A phenylalanine juts from a helix of the target, a hydrophobin from the fungus Dendrothele bispora. Isoleucines and leucines continue the nonpolar surface beside it, and aspartates line the edge. The starting design was a helical minibinder of 86 residues.

Target sequence: MFNRLSTLVATIALAMAVAKAQCATGSVAECCDTTIDVTTPADPFVEIILRLLGIPASTATGSVGIDCQPGSDCGDPLCCTTAATVNIPILGGLTPVAAGCVPA

Starting binder: NKKKKKKKKKEEELRKELEELIKELIKLIKKLKKKTGDSSSTEQALKFIYKMIEKAENMDNPDLLEEAIDQLEDLIDIVEDAIDQD

Structure prediction before any mutation:
Amino acid sequence: MFNRLSTLVATIALAMAVAKAQCATGSVAECCDTTIDVTTPADPFVEIILRLLGIPASTATGSVGIDCQPGSDCGDPLCCTTAATVNIPILGGLTPVAAGCVPA
Amino acid sequence: NKKKKKKKKKEEELRKELEELIKELIKLIKKLKKKTGDSSSTEQALKFIYKMIEKAENMDNPDLLEEAIDQLEDLIDIVEDAIDQD
């Protein structure tokens, strides 16, 4: 009986430790093929790219990911505040993008 | 089928045009960076451009290629205006 309680407590602690390695509430884990850093000071090309992607500058803090998928099983996992599929003709049409990304 | 071959020839002509416009954009980005003196943004611009090149190689819809060309021509106009304004 008491060994089962200790096992349950250890299991909960391990699950909480995994949750601490996850993204903060309000962010989702994304793996993106291409990441554009938008924290660099006023870059005219970056601002033009954000306009083409339809991403408001207010939501583009950190970085923007292109060809993203949910998850963290990749070389550079991200925590992003927004993820959407956007029609971007110069990127081949419907493109999964993520915005407000920081390293996980 | 001759109709499929005609569509494929049109598609390849449009893809070549898109690729030439991408090359022009690269030249303009380098010119803009020289005028602004900000070399750090060239890396971000090149990341986006390499993604466009990858996508252009896999586009097989002439209507989509035409939309992409139109959008890229608009982008080139914006960059040219930025170069002239400074």

All structures and binding effects described here were computed, and none was measured in an experiment. Each mutant was compared with the baseline, the best design up to that point.

## Glu67 and Gln71

Mutating the binder's Glu67 to Ala and Gln71 to Ala was predicted to weaken binding. Ala67 still touched target Pro89. Gln71 had rested against target Leu52, Pro89 and Ile90 and hydrogen-bonded to the Ile90 backbone, whereas alanine only grazed Ile90. That lost reach is a plausible cause, although the mutations were not separated.

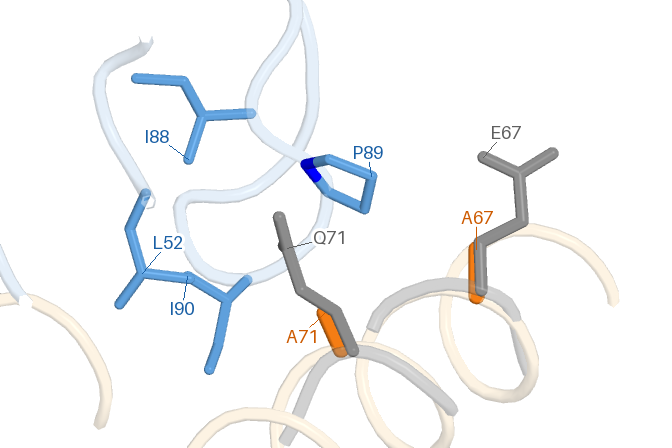
Gln71 to Ala and Glu67 to Ala near target Leu52, Pro89 and Ile90, with old side chains gray, new ones orange and target residues blue. Throughout, dashed lines are the polar contacts of just the one model drawn; a bond that most other predictions lack is treated as absent in the text.

## Leu18 and Ala45

Leu18 to Val with Ala45 to Ser was predicted to impair binding. Position 18 lay outside the interface. Ser45 stayed against target Phe45 and added a hydrogen bond to target Asp43, which may not have repaid the cost of burying a hydroxyl beside an aromatic ring.

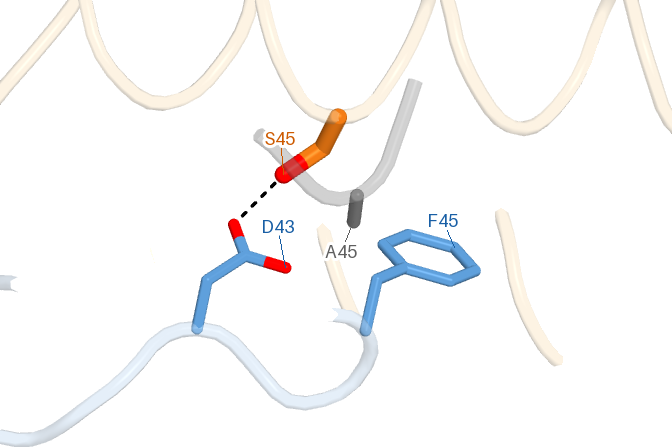
Ala45 to Ser beside target Asp43 and Phe45.

## Met52 and Leu64

With Met52 to Arg and Leu64 to Tyr, predicted binding was sharply reduced, and the mutant could not be placed reliably. Met52 had covered target Ile90, and Leu64 had met target Pro89 and Gly92. Either a charge or a bulky ring could have disrupted this nonpolar fit.

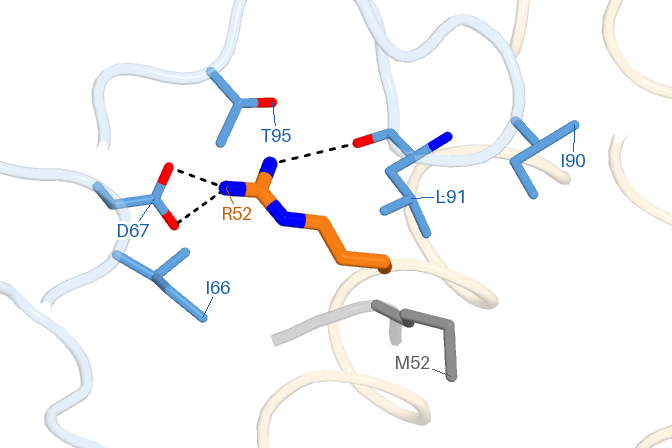
Met52 to Arg among target Ile66, Asp67, Ile90 and Leu91.

## Lys33 and Lys47

Lys33 to Phe plus Lys47 to Tyr was predicted to be damaging. Phe33 newly reached target Phe45, but binder Ile29 lost its contact with that ring. Tyr47 lay against target Thr34, giving up the lysine's hydrogen bond to the target's Thr35 backbone. The aromatic rings apparently traded contacts at a net loss.

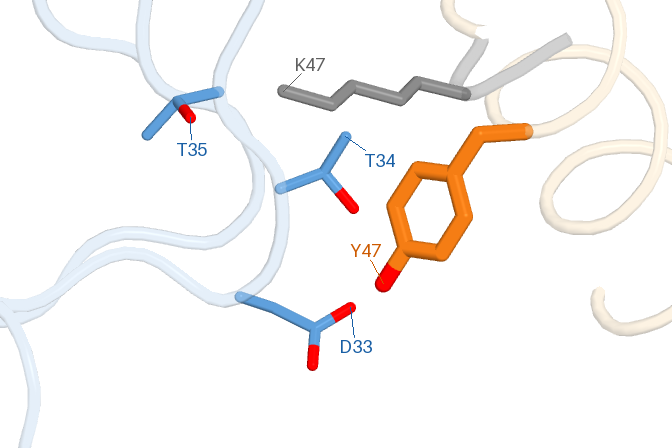
Lys47 to Tyr near target Asp33, Thr34 and Thr35.

## Ala45

Ala45 to Phe was predicted to be tolerated, leaving the baseline as it was. The new ring kept the contact with target Phe45 and extended to target Ile48 and Ile49. There was apparently room for a large nonpolar group, but no reward for it.

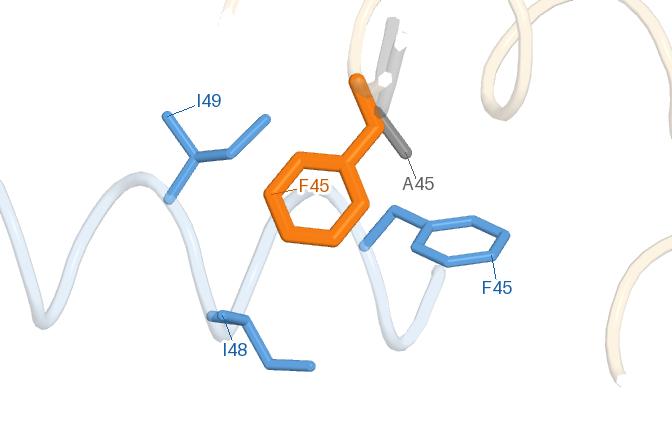
Ala45 to Phe with target Phe45, Ile48 and Ile49.

## Ile78

Ile78 to Met was predicted to strengthen binding, and the mutant became the baseline. Isoleucine had touched only target Ile48, while methionine spanned target Ile48 and Leu52. Its longer, unbranched chain probably followed the nonpolar face of that helix better, even though binder Leu75 lost touch with Ile48.

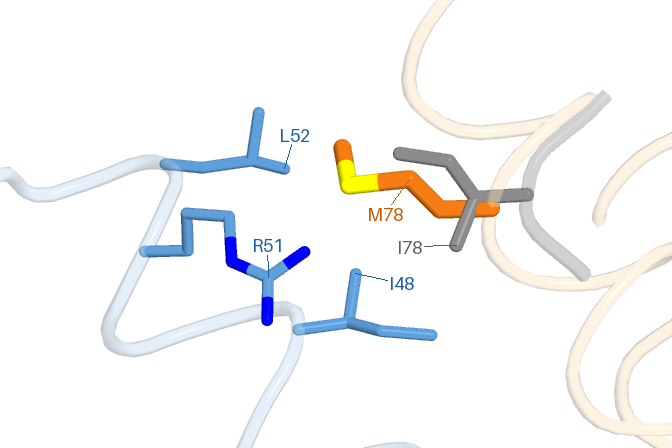
Ile78 to Met beside target Ile48, Arg51 and Leu52.

## Asp60 and Asp86

Asp60 to Glu together with Asp86 to Gln was predicted to be advantageous, and both were carried forward. Neither loop position had a steady target contact before or after. Binder Val79 newly met target Phe45, but the contacts do not clearly explain the gain.

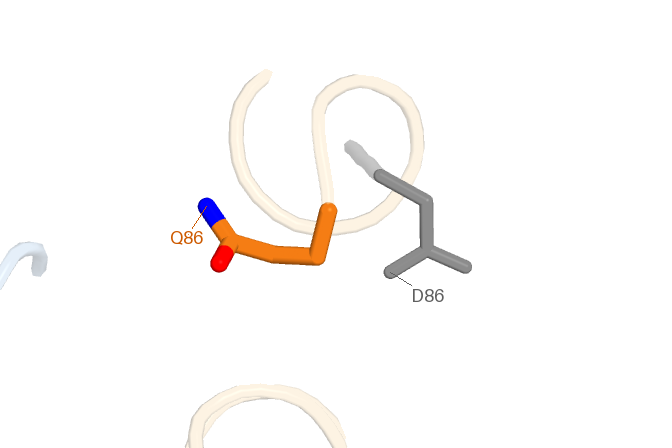
Asp86 to Gln, with no target residue near enough to draw.

## Phe48 and Gln71

After Phe48 to Tyr and Gln71 to Lys, predicted binding was unchanged, and neither was kept. The binder shifted on the target. Tyr48 retained target Ile49, Ile66 and Leu91 but lost Phe45, Leu52 and Ile90, and Lys71 made no hydrogen bond to the Ile90 backbone. New contacts from binder Lys33 and Thr42 to target Phe45 may have compensated.

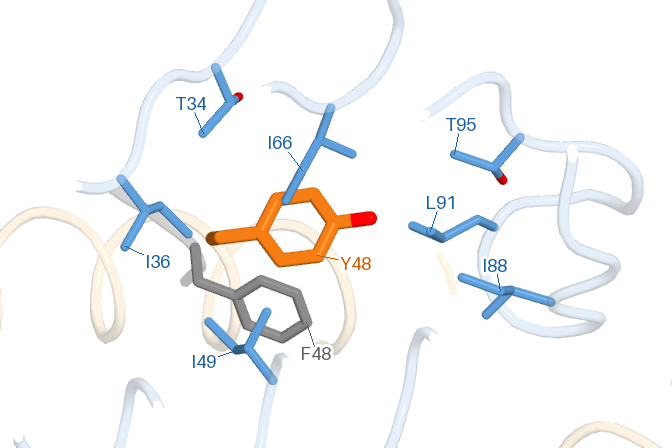
Phe48 to Tyr among target Ile36, Ile49, Ile66 and Leu91.

## Leu32 and Met59

The pairing of Leu32 to Lys and Met59 to Tyr was predicted to weaken binding. Leu32 had rested on target Pro44, whereas lysine only brushed target Asp43. Tyr59 exchanged methionine's packing against target Ile90 for hydrogen bonds to the target backbone at Pro89, Ile90 and Gly92. Those bonds seemingly did not offset the lost nonpolar contacts.

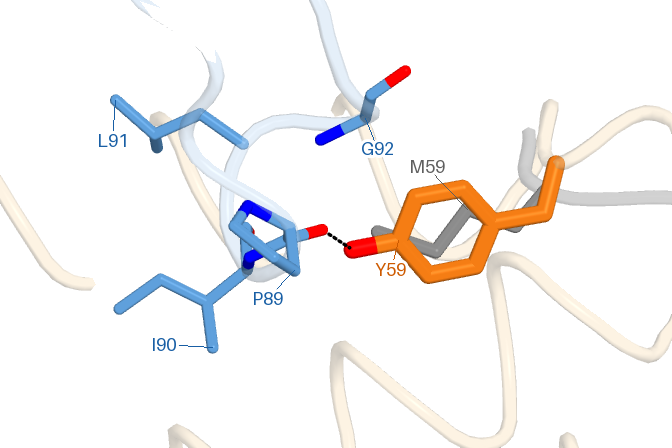
Met59 to Tyr along target Pro89, Ile90, Leu91 and Gly92.

## Ala56

Ala56 to Ser left predicted binding unchanged and was not adopted. Neither side chain made steady contact with the target, so the hydroxyl probably had little to disturb.

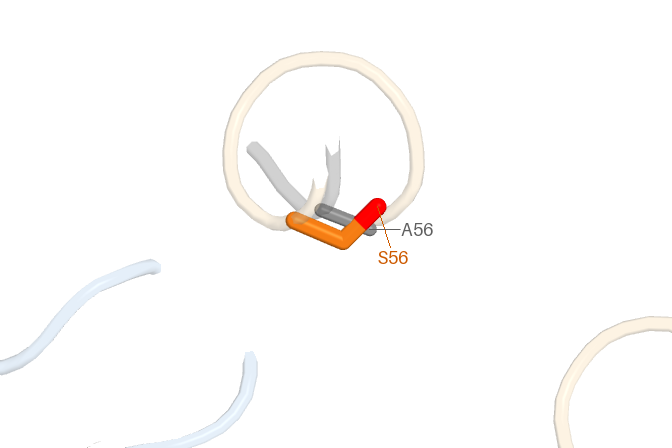
Ala56 to Ser, with no target residue within drawing range.

## Ala45 on its own

Ala45 to Ser, now without a second mutation, was predicted to be severely damaging. Serine lost alanine's contact with target Phe45 and barely reached target Asp43, while binder Phe48 came away from target Ile49. Since phenylalanine had been tolerated here, polarity was a likelier problem than size.

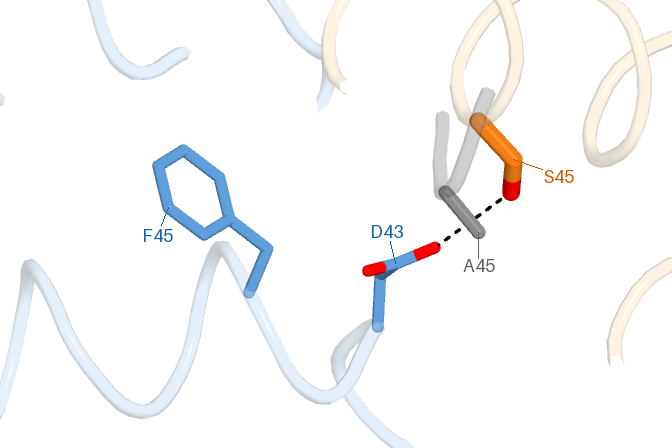
Ala45 to Ser near target Asp43 and Phe45.

## Glu67

Glu67 to Asn was predicted to be tolerated, and the baseline stood. Asparagine still lay against target Pro89, although binder Leu64 and Ala68 no longer did. A negative charge seemed unnecessary for this contact.

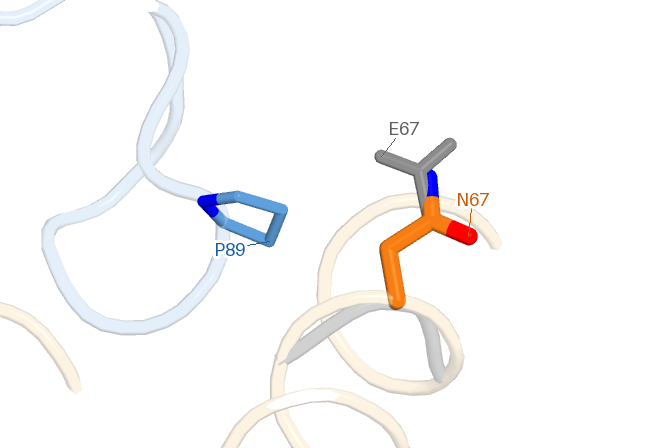
Glu67 to Asn beside target Pro89.

## Ser41

Predicted binding was unchanged by Ser41 to Gly, which was not retained. Serine had hydrogen-bonded to target Asp43, and glycine did so through its backbone, which may explain why the side chain was dispensable.

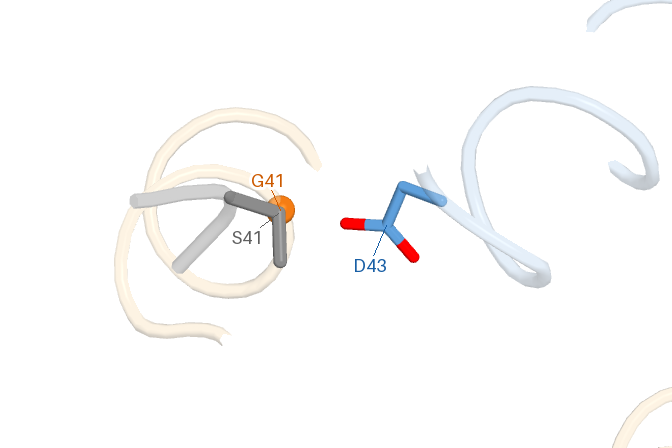
Ser41 to Gly next to target Asp43.

## Gln44 and Leu72

Gln44 to His with Leu72 to Tyr was predicted to be tolerated, without displacing the baseline. Histidine lost glutamine's contacts with target Ile36, Asp37 and Val46, including a hydrogen bond to the Asp37 backbone. Tyr72 settled against target Ile90, which leucine had only skimmed. Loss and gain may have cancelled.

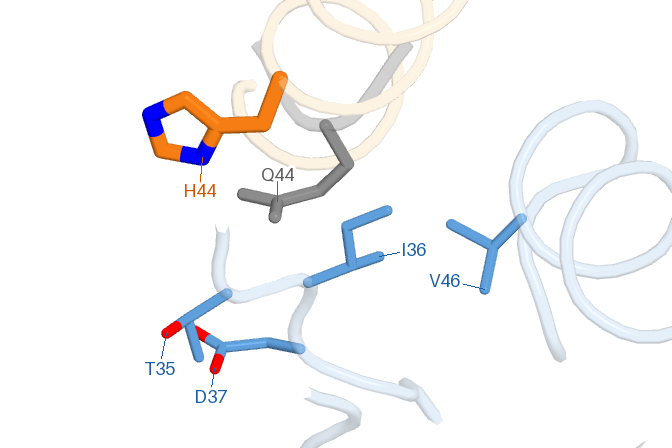
Gln44 to His near target Ile36, Asp37 and Val46.

## Ala45 and Met59

Combining Ala45 to Ser and Met59 to Phe was predicted to impair binding greatly. Ser45 remained against target Phe45, and Phe59 moved off target Ile90 onto Leu91 and Gly92. Serine alone had caused a large predicted loss, so the part played by Phe59 is unclear.

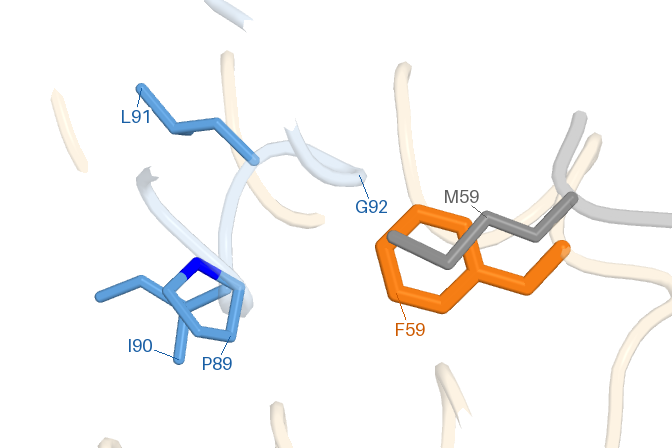
Met59 to Phe beside target Pro89, Ile90, Leu91 and Gly92.

## Phe48 and Ala68

Phe48 to Glu and Ala68 to Pro were together predicted to weaken binding drastically, and no dependable complex emerged. Phe48 had sat among target Phe45, Ile49, Leu52, Ile66, Ile90 and Leu91, a poor environment for a carboxylate. Ala68 had touched target Pro89 and Ile90 from a helix that proline could distort. Either mutation might have sufficed.

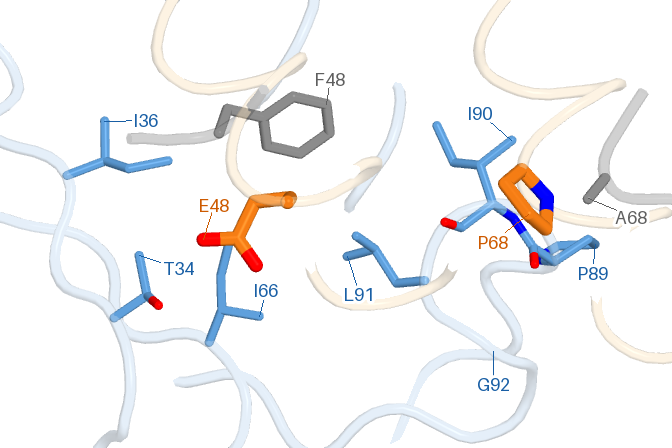
Phe48 to Glu and Ala68 to Pro, laid onto the earlier design's pose, near target Ile36, Ile66, Pro89, Ile90 and Leu91.

## Leu18 and Thr42

With Leu18 to Val and Thr42 to Lys, predicted binding was greatly improved, and both entered the baseline. Position 18 still made no steady target contact. Lys42 reached target Asp43 and Phe45, where threonine had made no lasting contact. Binder Lys33 also met Phe45, and binder Asp38 no longer lay close to the like-charged Asp43. Lysine plausibly suits this edge, offering a hydrocarbon stem to the ring and a positive tip near the acid, but it was not tested alone.

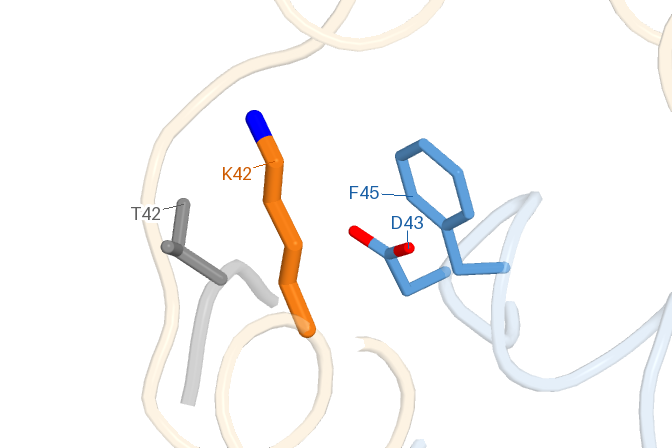
Thr42 to Lys beside target Asp43 and Phe45.

## Lys33 and Lys42

Lys33 to Ala with Lys42 to Met was predicted to be highly damaging. Both lysines had lain against target Phe45, and neither replacement held a steady target contact. Binder Asp38 was again close to target Asp43. Methionine's length without a charge was not enough here, which suggests that one or both lysines helped position the binder.

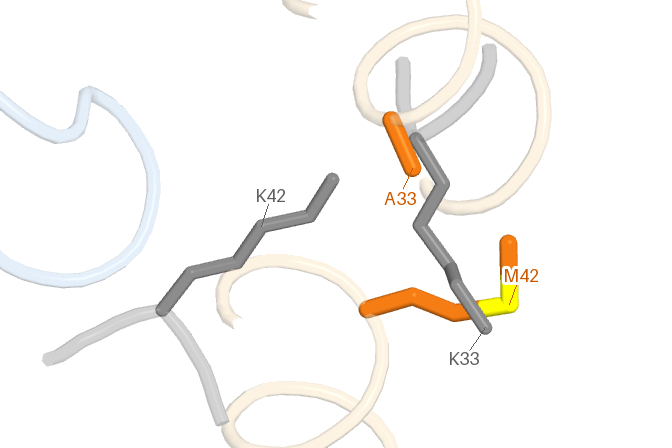
Lys42 to Met and Lys33 to Ala, with the old binder laid onto the new pose and no target residue close enough to draw.

## The resulting design

The best design carried Leu18 to Val, Thr42 to Lys, Asp60 to Glu, Ile78 to Met and Asp86 to Gln. Its interface was modelled with confidence, and its predicted binding was greatly improved over the start.

Final binder: NKKKKKKKKKEEELRKEVEELIKELIKLIKKLKKKTGDSSSKEQALKFIYKMIEKAENMENPDLLEEAIDQLEDLIDMVEDAIDQQ

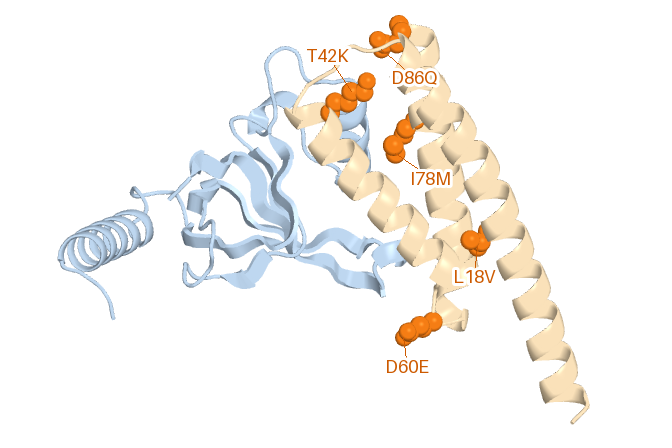
The whole final complex, with the target pale blue, the binder pale orange and side chains that differ from the start as orange spheres.

## What this target wants

The predictions favored surrounding target Phe45 with hydrocarbon, from binder Ile29, Leu32, Leu46, Ile49 and a nonpolar residue at 45, with Lys33 and Lys42 at the acidic edge. They favored an aromatic ring at binder position 48, among target Ile49, Ile66 and Leu91, and a flexible methionine at 78, across target Ile48 and Leu52. Binder Met52, Met59 and Gln71 covered target Ile90, while binder Lys51 and Asp81 formed salt bridges with target Asp67 and Arg51, respectively. Binder positions 41, 56 and 67 accepted modest changes.

The clearest thing to avoid was serine at binder position 45. Paired mutations also argued, less directly, against charges at 32, 48 and 52, proline at 68, alanine at 71, and removing the lysines beside target Phe45. Extra rings or hydrogen bonds did not by themselves guarantee better predicted binding.